# A minibinder on a glutamine amidotransferase domain

The binder covered a largely hydrophobic stretch of the target's β-strands, along with neighboring loops and an acidic helix. The target was a glutamine amidotransferase type-2 domain-containing protein from a Candidatus Bathyarchaeota archaeon. All structures and outcomes here were computed, not measured.

Target sequence: MIGHVRYPSEEFMGTAKFKEATQPYVEHFEKELTIVSAHNGKVENYQELKKRLKGHVFESEKIGFVDSEVIPHYFGEILNEIEDVDDALYELLCTLKAPNNGGNAVAMFHIDEENAFLHLVHKGKTRGLTVWTNEKGEVIFCSRPEPVIEEFGRFLARDKFREKVSIKWREDAALKLSFPITPK

Starting 67-residue binder: VRVSIEFDDDFSLPKISFERNGRRIYAYMLKFPDDDDDDDPLLIAVISSDLERFRSFVRRALRRFVS

Each design made substitutions in the parent, the best binder up to that point.

## The second strand and the acidic loop

The first design combined p.Ile16Ala and p.Asp39Tyr. Binder Ile16 had rested on target Val36 and Phe109, while Asp39 had grazed target Arg144. When the pair was modeled, the complex was greatly destabilized. Ala16 met target Val26, and Tyr39 reached target Val5, Arg6 and Tyr7 in a shifted pose. Lost hydrophobic bulk may have outweighed these gains.

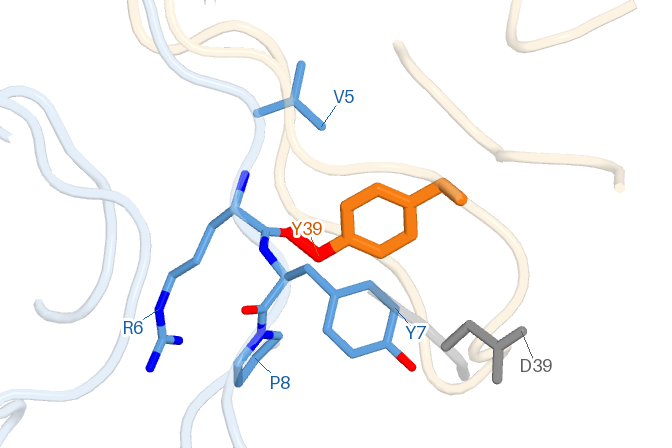
Substitution p.Asp39Tyr (old side chain gray, new orange) beside target Val5, Arg6 and Tyr7 (blue). Throughout, dashed lines are the polar contacts of just the one model drawn; the description keeps to bonds found in a majority of the models.

Next, p.Arg20Phe and p.Phe57Leu replaced an arginine against target Pro183 and a ring against target Ile140, Phe152 and Phe155. The variant lost predicted affinity. Phe20 moved to target Glu114 through Ala116, and Leu57 no longer reached target Ile140, perhaps underfilling that patch.

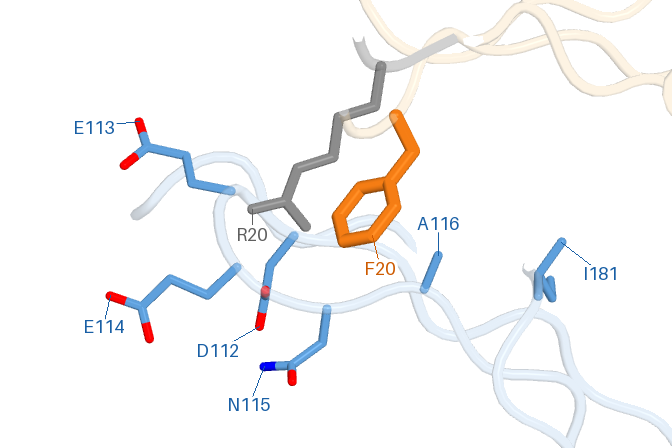
Substitution p.Arg20Phe near target Glu114, Asn115 and Ala116.

## The pairing strand and its neighbors

With p.Leu43Arg and p.Leu62Ala, two leucines changed. Only Leu43 had steady contacts, touching target Ala38 and Phe141 and pairing backbones with target Ser143. The model suggested much looser binding than the parent's. Arg43 hydrogen-bonded to target Asn40 but lost the pairing, plausibly because a charge suited this nonpolar site poorly.

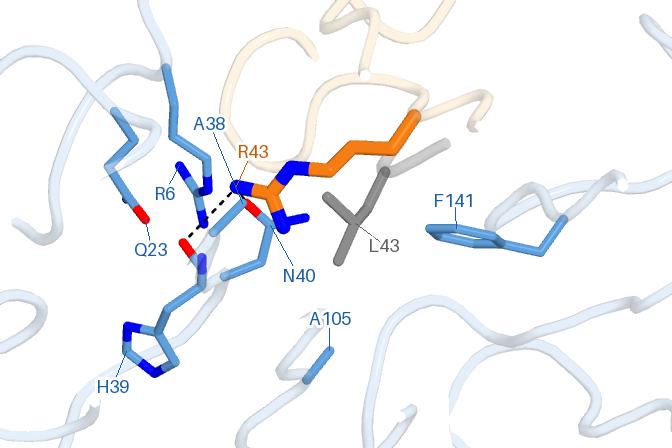
Substitution p.Leu43Arg among target Ala38, Asn40 and Phe141.

Another design joined p.Ile5Val, p.Ala45Gly and p.Val46Ile. Binder Ile5 had made only glancing contacts, Ala45 had paired and packed with target Phe141, and Val46 had touched target Ile140. Once modeled, the complex was stabilized, and this design became the parent. Gly45 kept the pairing, Ile46 kept its partner, and binder Val5 had no steady contact. Binder Met29 now reached target Phe141, possibly using room freed by the missing methyl group.

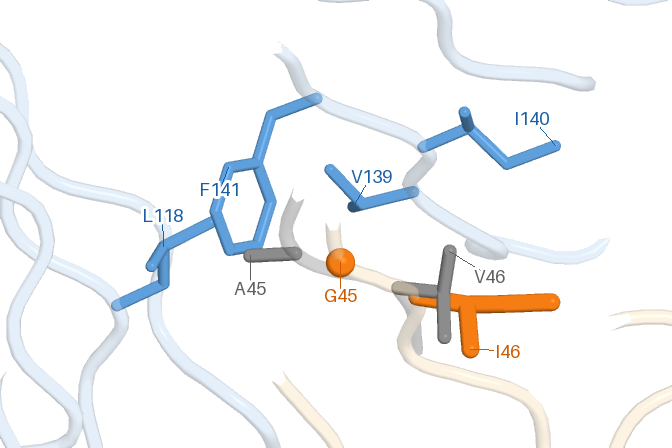
Substitutions p.Ala45Gly and p.Val46Ile along target Ile140 and Phe141.

The reversions p.Gly45Ala and p.Ile46Val revisited those positions opposite target Phe141 and Ile140. This variant lost predicted affinity. Ala45 touched target Phe141 without its backbone bond, and binder Met29 lost that ring. Gly45, Ile46 or both had therefore probably contributed to the earlier gain.

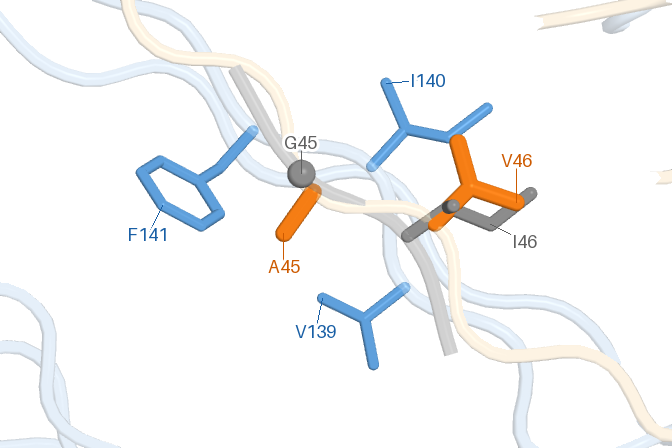
Substitutions p.Gly45Ala and p.Ile46Val along target Ile140 and Phe141.

Then p.Gly45Ala accompanied p.Ile47Val. Binder Ile47 had nestled among target Phe109, Leu118, Val139 and Ile181. The model pointed to far looser binding. Both positions kept their backbone pairing, but Val47 stopped packing against target Leu118 and Val139. A cavity there may have compounded any cost of alanine.

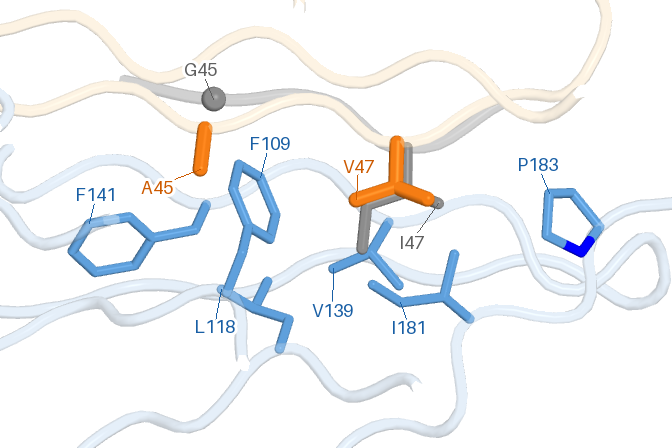
Substitutions p.Ile47Val and p.Gly45Ala with target Phe109, Leu118, Val139 and Phe141.

The pair p.Ser48Ala and p.Arg64Phe changed a serine hydrogen-bonded to target Glu138 and an arginine salt-bridged to target Glu150 and Glu151. In modeling, the complex was strongly destabilized. Ala48 only brushed its glutamate, while Phe64 lay against target Pro147 and Glu151. Nonpolar contact apparently could not replace polar bonds on this acidic surface.

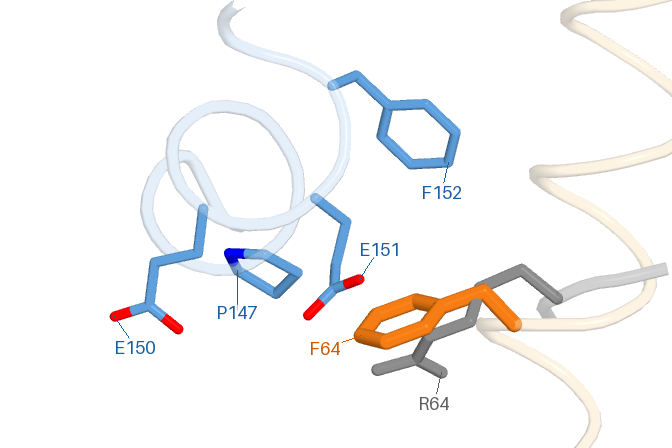
Substitution p.Arg64Phe beside target Pro147, Glu150 and Glu151.

Together, p.Ala27Val, p.Ile47Glu and p.Ser48His altered residues facing target Phe109, the Leu118 pocket and Glu138, respectively. Predicted affinity fell sharply. The binder could not be placed reliably, so its new contacts were unknown, although a carboxylate in a hydrophobic pocket was a likely liability.

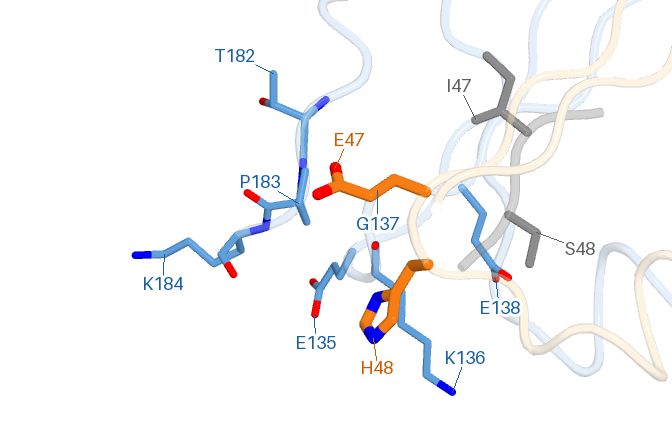
Substitutions p.Ile47Glu and p.Ser48His, overlaid on the parent's pose, near target Glu138 and Pro183.

The next design carried p.Val5Tyr, p.Leu42Phe and p.Asp50Glu. Binder Val5 had lacked a steady partner, Leu42 had leaned on target Arg144, and Asp50 had skimmed target Glu138. The model suggested essentially unchanged binding, and the parent stayed. Tyr5 reached target Val5 and Val26, and Phe42 added target Cys142 and Val148. Glu50 salt-bridged target Lys136 but approached target Glu138, so repulsion and packing lost elsewhere may have offset the gains.

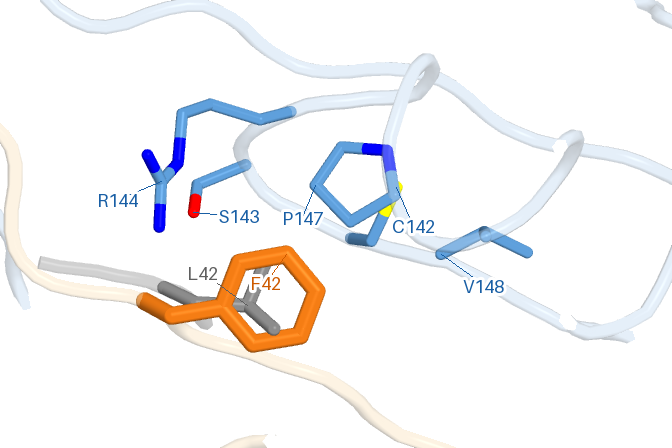
Substitution p.Leu42Phe with target Cys142, Arg144 and Val148.

## The sheet face and its rim

Before p.Phe18Leu and p.Asp34Asn, binder Phe18 had contacted target Ile111, Ala116 and Ile181, and Asp34 had grazed target Thr15. When both were modeled, the complex was stabilized, making this the new parent. Leu18 sat against target Ile111, Ile181 and Pro183, while Asn34 met target Thr22 and hydrogen-bonded to the backbone of target Gln23. Either a better hydrophobic fit or the new bond could have helped.

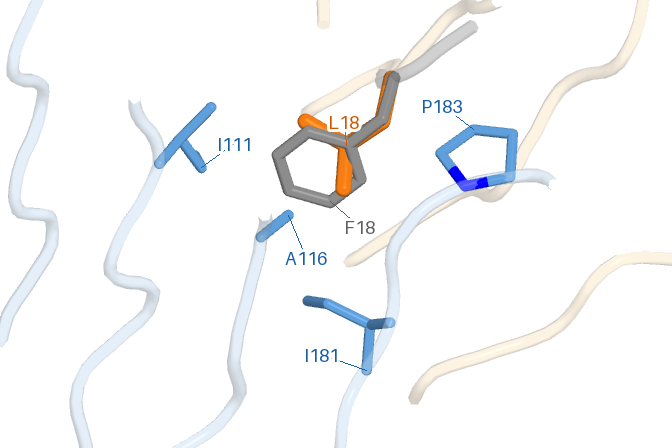
Substitution p.Phe18Leu among target Ile111, Ala116, Ile181 and Pro183.

Next came p.Lys31Ile and p.Asp50Ser. The lysine had touched target Gln23 and bonded to the backbone of target His39; the aspartate had brushed target Glu138. The variant lost predicted affinity. Ile31 contacted target Gln23, Ala38 and His39, but its side chain could not donate a hydrogen bond, a plausible cost. Ser50 remained peripheral.

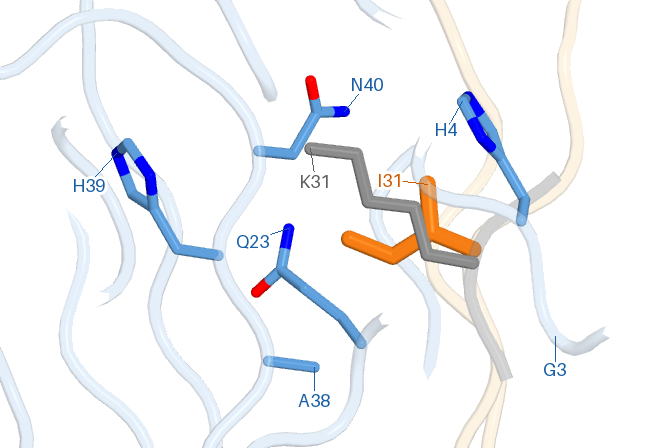
Substitution p.Lys31Ile near target Gln23, Ala38 and His39.

The set p.Pro14Phe, p.Leu18Phe and p.Glu19Ala changed a proline lying on target Pro24 and Val26, the leucine beside target Ile111, and a glutamate skimming target Pro183. Modeled binding was much looser. Phe14 made no steady contact, Phe18 added target Phe109, and the pose shifted. The bulkier rings may have unseated the sheet.

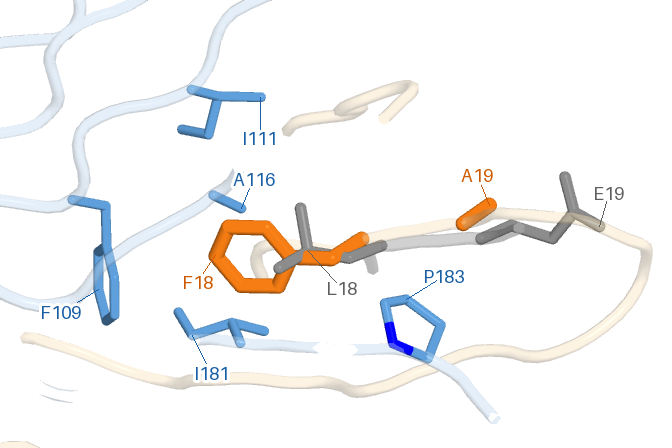
Substitutions p.Leu18Phe and p.Glu19Ala with target Phe109, Ile111 and Pro183.

Another design combined p.Phe7Arg, p.Leu18Ile and p.Phe57Tyr, at positions touching target His4, the Ile111 patch and the Phe152 patch, respectively. The modeled complex was destabilized. Arg7 lost steady contact, whereas Ile18 added target Ala116 and Tyr57 hydrogen-bonded to target Asp159 and the Phe155 backbone. Losing the ring at binder position 7 may have outweighed those additions.

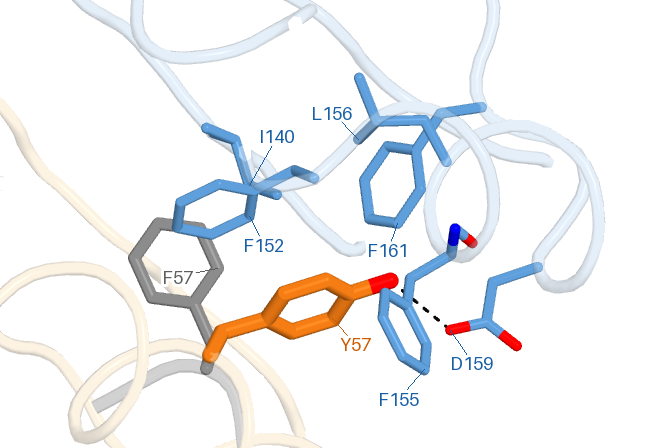
Substitution p.Phe57Tyr among target Phe152, Phe155 and Asp159.

Of the residues changed by p.Val5Ile, p.Phe7Gln and p.Ser12Val, only Phe7 had held a steady partner, target His4. Predicted affinity dropped. Ile5 reached target Val5, but Gln7 and Val12 merely grazed the surface. Removal of binder Phe7 again coincided with binder Pro14 leaving target Pro24 and Val26, and either could have mattered.

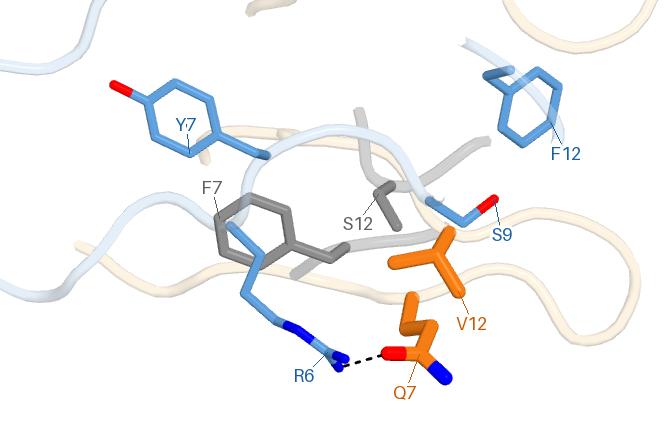
Substitutions p.Ser12Val and p.Phe7Gln near target Arg6 and Phe12.

Then came p.Met29Asp and p.Ile44Leu. The methionine had filled a pocket including target Val36, Ala107, Phe109 and Phe141; the isoleucine had touched target Cys142 and Val148. The model suggested far looser binding. Leu44 retained only target Val148. Asp29 bonded to the backbone of target Ala38, probably poor compensation for burying a charge beside aromatic rings.

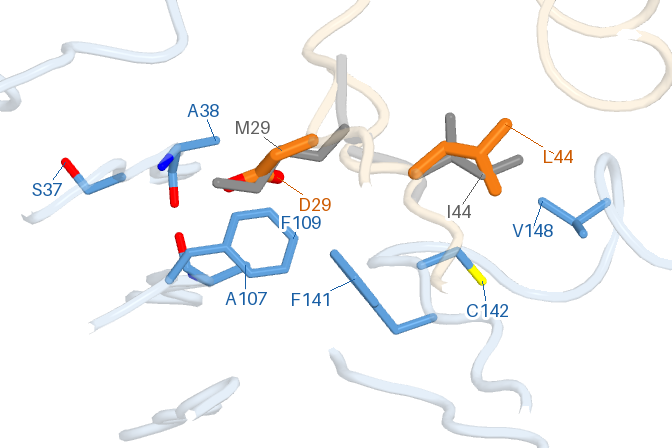
Substitutions p.Met29Asp and p.Ile44Leu with target Ala38, Phe109, Phe141 and Val148.

## The target's C-terminal tail

The pair p.Ile25Thr and p.Val66Gly replaced an isoleucine against target Ile181 and Pro183 and a valine without steady contact. When modeled, the complex was essentially unaffected, and the parent was retained. Thr25 only brushed the same residues, suggesting that this packing was dispensable.

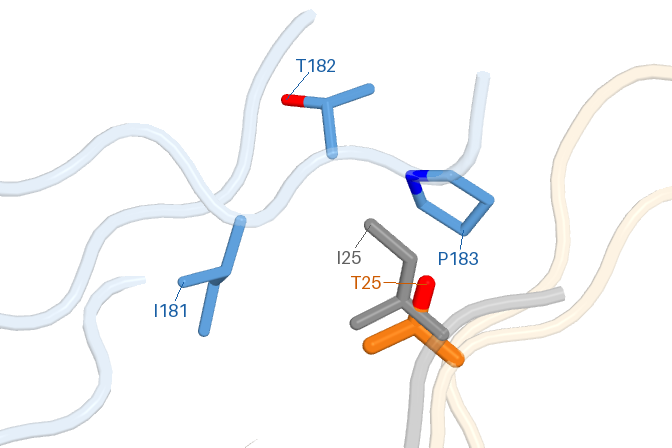
Substitution p.Ile25Thr beside target Ile181 and Pro183.

The next design carried p.Arg20Val, p.Arg24Gln and p.Phe32Thr. Binder Arg20 had lain along target Thr182 and Pro183, bonding to the proline's backbone; Arg24 had grazed that proline, and Phe32 had lacked a partner. Predicted affinity fell steeply. Val20 kept the packing without the bond, and neither Gln24 nor Thr32 engaged the target. These local changes did not explain so large a loss, though the binder's acidic loop also shed contacts.

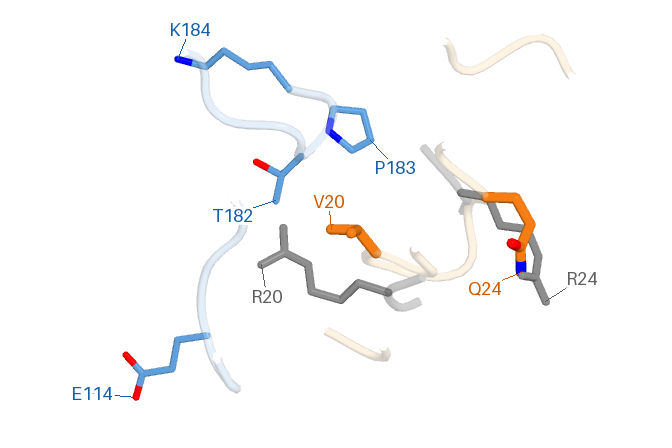
Substitutions p.Arg20Val and p.Arg24Gln near target Thr182 and Pro183.

## The whole interface

The best design carried p.Ile5Val, p.Phe18Leu, p.Asp34Asn, p.Ala45Gly and p.Val46Ile, and was predicted to bind far better than the start.

Its sequence: VRVSVEFDDDFSLPKISLERNGRRIYAYMLKFPNDDDDDDPLLIGIISSDLERFRSFVRRALRRFVS

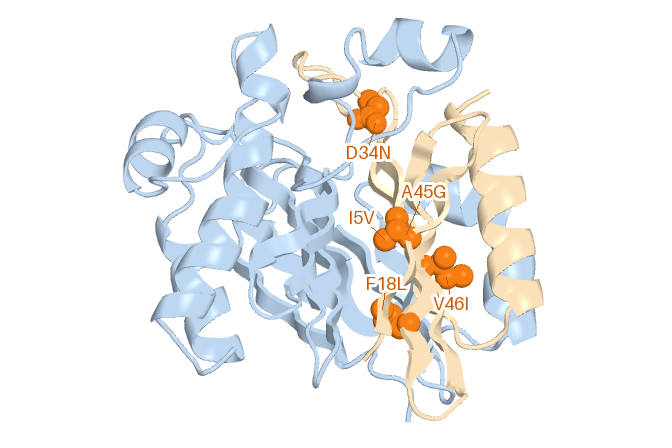
The final complex, with the target pale blue, the binder pale orange and the substituted side chains as orange spheres.

The predictions favored a binder strand whose Leu43, Gly45 and Ile47 paired with target Ser143, Phe141 and Val139, with glycine and isoleucine together at binder positions 45 and 46. They favored well-fitted hydrophobic side chains at binder Leu18, Met29, Ile47 and Phe57, supported by Phe7, Pro14 and Ile16. At the rim, they preferred hydrogen-bond donors at binder positions 20, 31, 34 and 48, and positive charge facing the target's acidic helix.

Designs fared worse in the models when they put charge at binder positions 29, 43 or 47, shortened Ile16 or Ile47, or traded polar bonds for nonpolar contact. Because substitutions always came in groups, each single-position preference remained an inference.